Client: How does a binder cover greasy side chains on a helical surface while also satisfying the charges and exposed backbone of a neighbouring loop? That is the problem posed by this DUF732 domain-containing protein from Mycolicibacter engbaekii.

Target: MDPGYCGARQDPLDCVPYVGPTPPPPNRAEAAYLNNVRGHYPGDDATLLKIGRGTCIMLRGGTSTDYVVHDVAAHMKITAAAADQVVDAAIANICPELTVGADGVARPGR

Starting minibinder, 77 residues: SEEDNEILLPWLKFVYKNLMRNEKKRVKEELKKAGLSGASEAEIEEIARKKFLEKYPDFIELWKEQRAIVKALKAAA

The predicted pose of the binder on its target:
Amino acid sequence: MDPGYCGARQDPLDCVPYVGPTPPPPNRAEAAYLNNVRGHYPGDDATLLKIGRGTCIMLRGGTSTDYVVHDVAAHMKITAAAADQVVDAAIANICPELTVGADGVARPGR
Amino acid sequence: SEEDNEILLPWLKFVYKNLMRNEKKRVKEELKKAGLSGASEAEIEEIARKKFLEKYPDFIELWKEQRAIVKALKAAA
């Protein structure tokens, strides 16, 4: 693909090919995450699931846990402590392979 | 709800920007190791975007669904 596939000023996400109609329903791990967060934080199940999935995607992509917590807090309009609990639930259930190092970055353990 | 959808779209855009920043950093390191550090930022971004599409199909599905929900809500208003 050449430079400017979607143009320089287009929203890059609008240029991404549509792969499928909907994301899959929650799996068993994601259902466990939902059980821990449902009713405790703002959002219906669909919202909380997207927050949990996106959290694990960012962490697996190398984003520090502190940065993710502040991002979740800002967007959900909750305290940093509450966002930390949401992120902890996502790690414990959806991406339990990740271990948070001394630098705050979550990495797969071996 | 409409309130939840107003939260989710900006949040997913932020997730995308964050993942792309990380991917561009990795592409720069790979090019440096290969002795190809003369690539422009536009070239680095295009390589990173191709790698993003390969690595994060689950994110792309979340984004497309959320965009469709928001578009449908705006059309109904």

Consultant: Every structure here, and every verdict on whether binding rises, falls or holds, is computed rather than measured. Each trial is compared with the working design, meaning the best so far.

Client: Does Y56→M undermine what the starting binder already does well?

Consultant: Yes, predicted binding suffers badly. Y56, in a binder loop, rests against target I57, and with methionine there is no reliable model of the complex. The rigid ring may provide support that a flexible chain cannot.

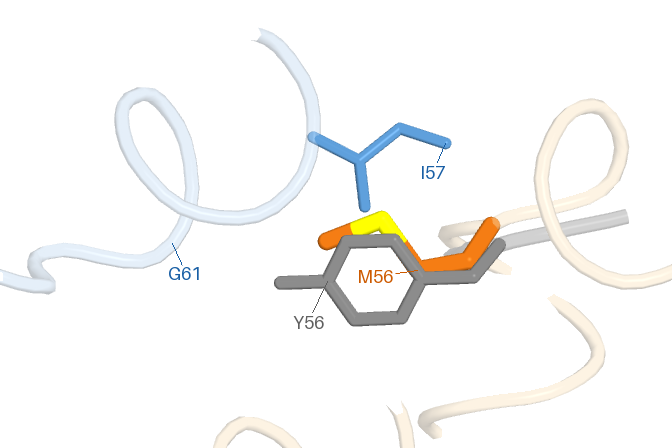
Y56→M is shown with the old side chain gray, the new one orange, and target I57 and G61 blue. These views use one predicted model apiece and draw its polar contacts as dashes; the text follows the consensus of the predictions, so the two can differ.

Client: In which direction does W63→F push binding?

Consultant: Sharply upward in the prediction, so it enters the working design. In helix 3, tryptophan touches target L13, whereas phenylalanine reaches both L13 and V16. The smaller ring may seat better on this hydrophobic patch, even though binder R67 loses its salt bridge to target D14.

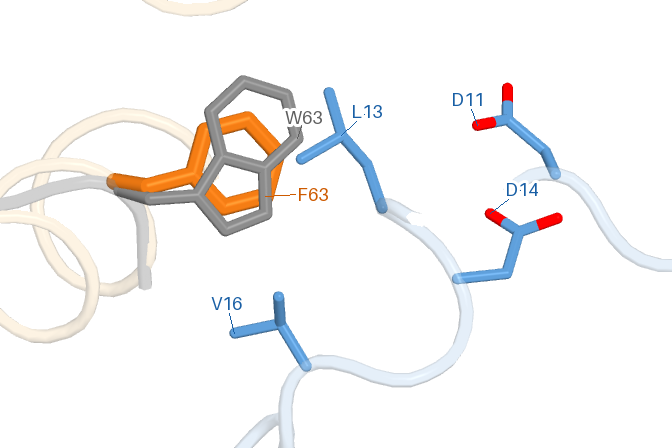
W63→F is shown with target D11, L13, D14 and V16.

Client: After E41→K, how well does this binder bind?

Consultant: Better than before, by prediction, and the mutation is kept. It reverses a charge in helix 2, but neither residue has a lasting contact with the target, so contacts do not explain the gain.

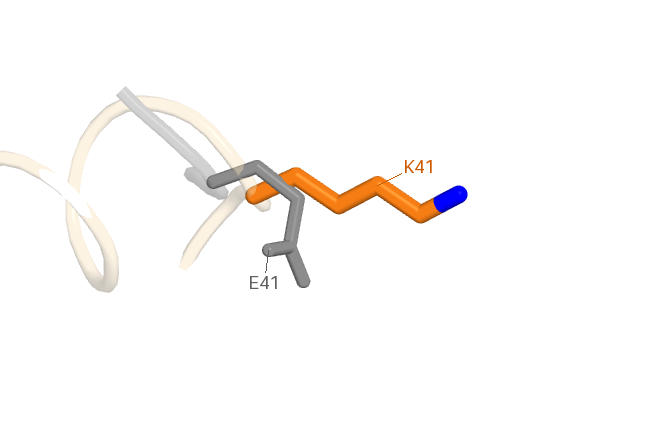
E41→K is shown with no target residue near enough to draw.

Client: Does the R67→T variant gain or lose affinity?

Consultant: It is predicted to lose a great deal, so arginine stays. In the working design, this helix 3 residue hydrogen-bonds to the backbone of target V16 and P17 and lies against V16 and Y18. Threonine makes no stable contact, presumably being too short.

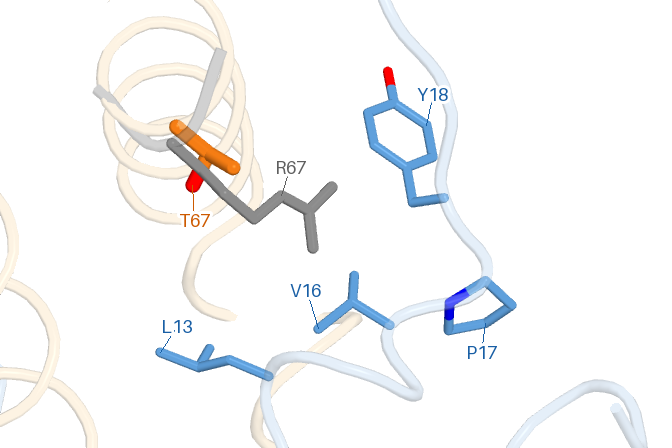
R67→T is shown with target L13, V16, P17 and Y18.

Client: Does V15→Y undermine the working design?

Consultant: Yes, it severely weakens predicted binding and is dropped. V15 in helix 1 sits against target M58, while the tyrosine variant cannot be placed with confidence. The space is probably too tight for a large ring.

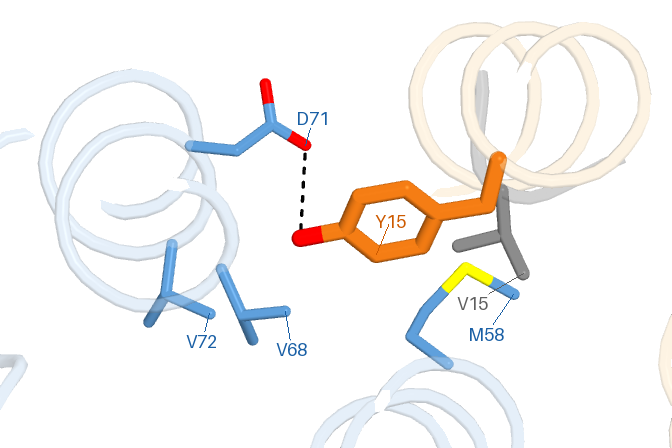
V15→Y is shown with target M58, V68, D71 and V72.

Client: Which way does I60→M move binding?

Consultant: Predicted binding stays about level, and isoleucine remains. Either residue touches target V16 from helix 3. Nearby, binder R67 trades its hydrogen bonds to the target backbone for a salt bridge with target D14, one of several shifts that may cancel out.

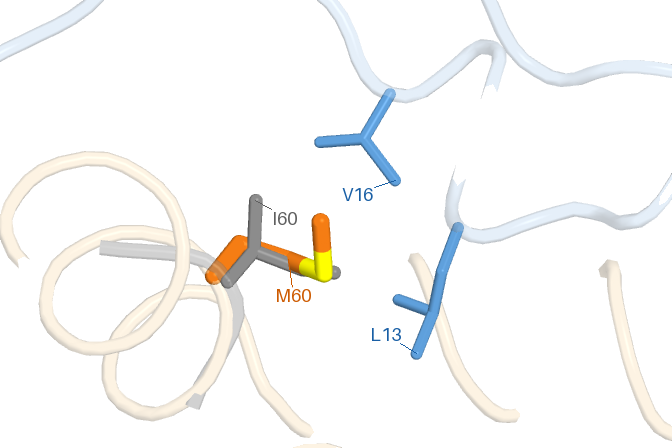
I60→M is shown with target L13 and V16.

Client: How well does the binder hold on after Y16→K?

Consultant: Far less well, the prediction says, so tyrosine stays. From helix 1 it hydrogen-bonds to target D11 and covers D11, P12 and L13. Lysine could in principle pair with the aspartate, yet no dependable complex emerges, suggesting that charge cannot replace the ring's broad surface.

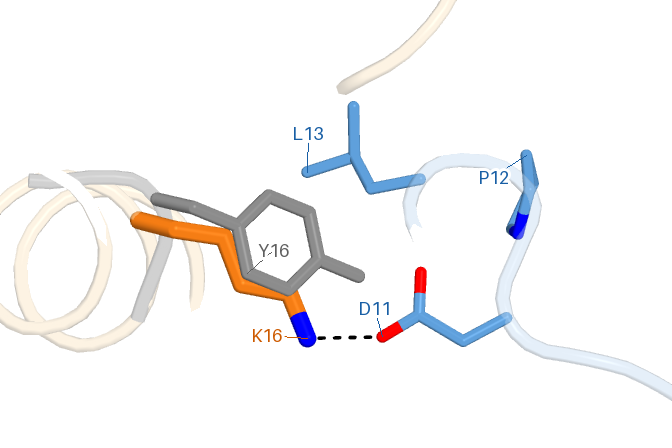
Y16→K is shown with target D11, P12 and L13.

Client: Explain whether R67→F gains or loses affinity.

Consultant: It loses predicted affinity and is set aside. Phenylalanine still touches target V16, but gives up Y18 and cannot hydrogen-bond to the loop backbone. The remaining contact may be why it costs less than threonine.

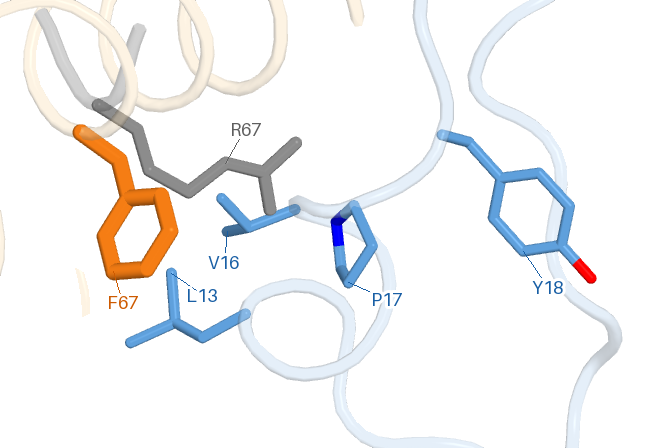
R67→F is shown with target L13, V16, P17 and Y18.

Client: Does K64→H undercut what the working design does well?

Consultant: No, it is predicted to build on it, and it is carried forward. This helix 3 position moves from target V16 and P17 to G4 and Y18, and binder I60 also shifts onto Y18. A compact ring may suit that part of the loop better than a long charged chain.

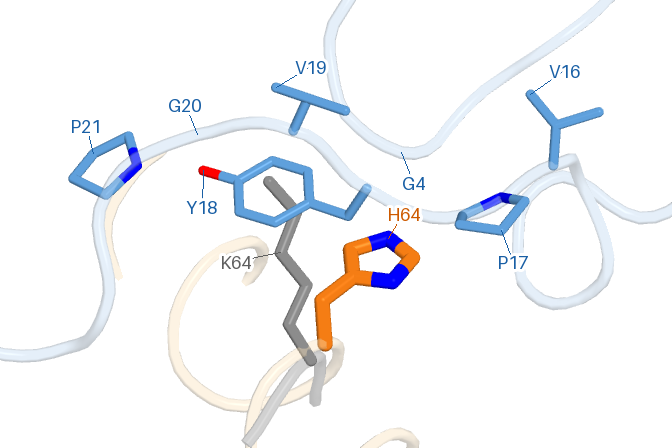
K64→H is shown with target G4 and the stretch from V16 to P21.

Client: In which direction does S37→G push binding?

Consultant: Nowhere much, as modelled, so serine stays. Neither residue engages the target steadily from this binder loop, and any added flexibility seems to matter little.

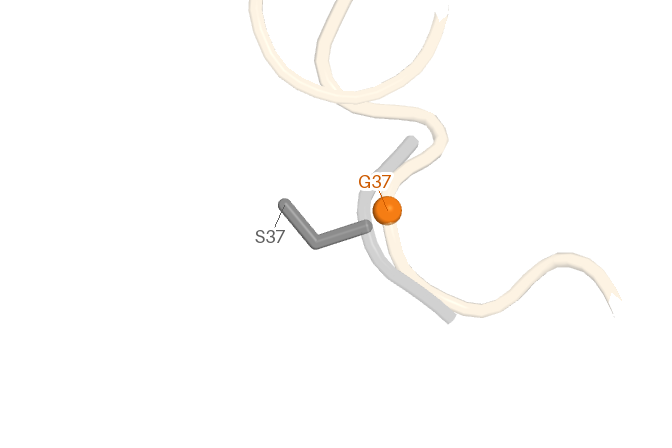
S37→G is shown with no target residue close enough to appear.

Client: After D4→I/N18→H/K50→V, how well does it bind?

Consultant: It is expected to bind far less well, and the set is not adopted. In helix 1, I4 keeps the contact with target T47 and removes a negative charge near target D44. H18 retains asparagine's hydrogen bond to target T63 and adds one to Y67, but leaves M58. In helix 2, V50 touches target A8, where lysine has no steady partner. Elsewhere, binder W11, L19 and N22 lose contacts with target K50, I57 and G61, respectively. This trial alone cannot assign blame.

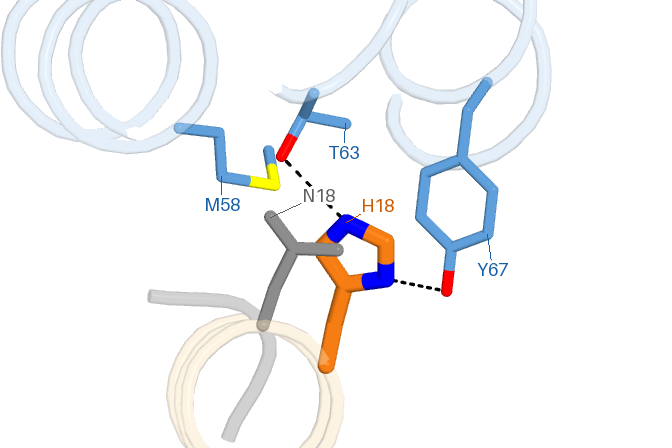
N18→H is shown with target M58, T63 and Y67.

Client: Does N18→H alone gain or lose affinity?

Consultant: It loses heavily in the prediction, leaving the working design unchanged. Histidine keeps the bond to target T63 and exchanges M58 for Y67, and the same three contacts disappear elsewhere. In this setting the larger residue may disturb how helix 1 sits, which could account for the previous result.

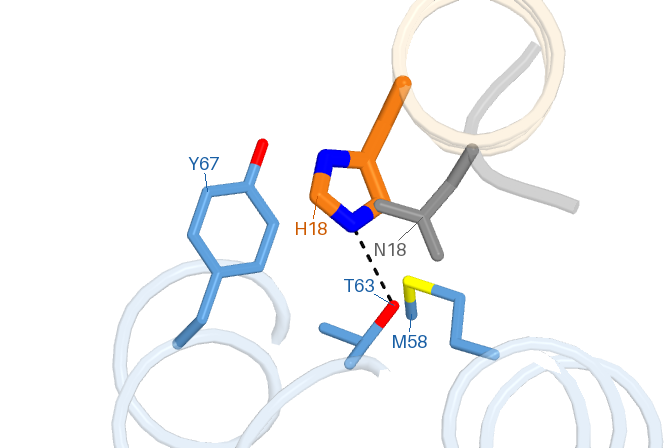
N18→H alone is shown with target M58, T63 and Y67.

Client: Does F59→W/I60→G/R67→H undermine the working design?

Consultant: Yes, predicted binding falls steeply, and none is kept. The original helix 3 residues contact target I57, Y18 and the backbone of L13, C15 and V16, respectively. The variant has no trustworthy bound arrangement. Added bulk, a helix-loosening glycine and shorter reach are all plausible causes, but none is isolated.

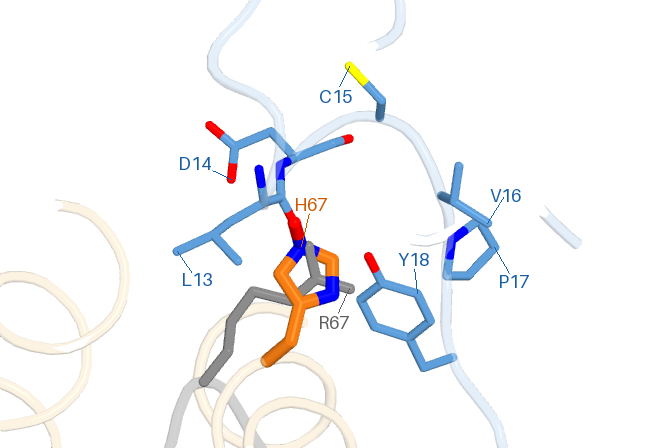
R67→H is shown with the target stretch from L13 to Y18.

Client: Which way does V15→I send binding?

Consultant: Downward, as computed, so valine stays. Isoleucine keeps target M58 and adds G54, but binder W11 loses touch with target K50. Together with the tyrosine result, this suggests little room for extra bulk.

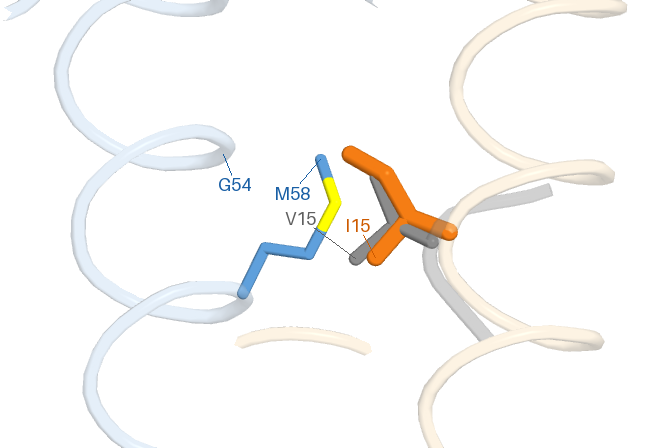
V15→I is shown with target G54 and M58.

Client: How well does the binder do after D4→I/P10→G/N18→H?

Consultant: Predicted binding improves, and all three helix 1 mutations join the working design. Position 4 sheds its charge near target D44 and moves from T47 to G43. Position 10 only grazes target H75 as either residue. H18 now keeps target M58 and the T63 hydrogen bond while also bonding to Y67. Binder Y16 gains a bond to target D11, although binder W11 loses target K50 and M58. Replacing proline may let the helix accommodate histidine, but P10→G is never tried alone, so the credit belongs to the combination.

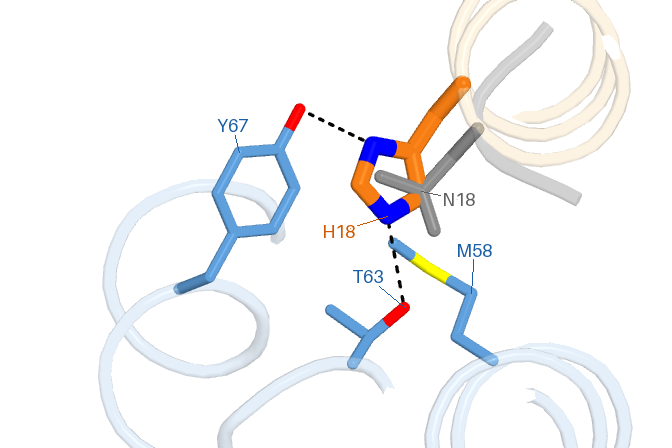
N18→H, one of the three mutations, is shown with target M58, T63 and Y67.

Client: Does L62→I gain or lose affinity?

Consultant: Neither; predicted affinity is roughly conserved, and leucine stays. Both isomers lean on target R53 from helix 3, with isoleucine touching target K50 in place of P23, apparently an even trade.

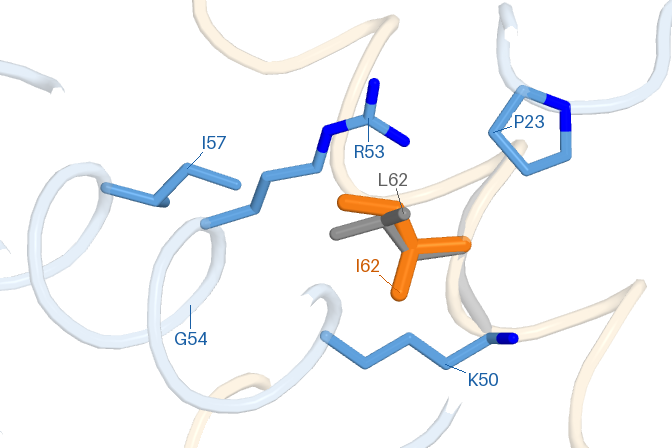
L62→I is shown with target P23, K50, R53, G54 and I57.

Client: Which design comes out best overall?

Consultant: The one carrying D4→I/P10→G/N18→H/E41→K/W63→F/K64→H. It is predicted to bind far better than the start, and its interface is modelled with confidence.

Final sequence: SEEINEILLGWLKFVYKHLMRNEKKRVKEELKKAGLSGASKAEIEEIARKKFLEKYPDFIELFHEQRAIVKALKAAA

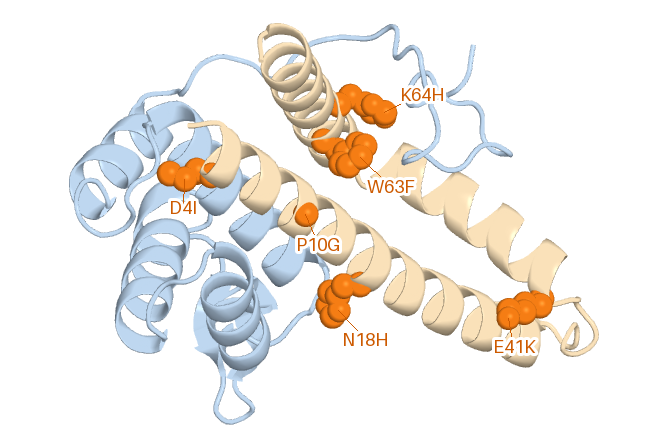
The final complex is shown with the target pale blue, the binder pale orange and the side chains that differ from the start as orange spheres.

Client: So what does this target want from a binder?

Consultant: The predictions favor closely fitted hydrophobic groups bordered by hydrogen bonds. Against the target's helices, that means a small valine at binder position 15 on target M58, and tyrosine at 56 on target I57. Binder W11, never varied, lies among target I51, G54, V72 and H75 and bonds to D71.

Along the target's loop, they favor tyrosine at binder position 16 over target D11, P12 and L13, phenylalanine at 63 on L13, and histidine at 64 beside Y18. Position 67 does best with arginine, a long hydrogen-bond donor that reaches the target backbone. Binder positions 60 and 62 tolerate the similar hydrophobic residues tried, and lysine at 41 is favored without an evident contact.

The predictions argue against enlarging binder V15, swapping either of those tyrosines for a flexible chain, or shortening R67. Histidine at binder position 18 is favored only alongside isoleucine at 4 and glycine at 10, so those three are best treated as a unit.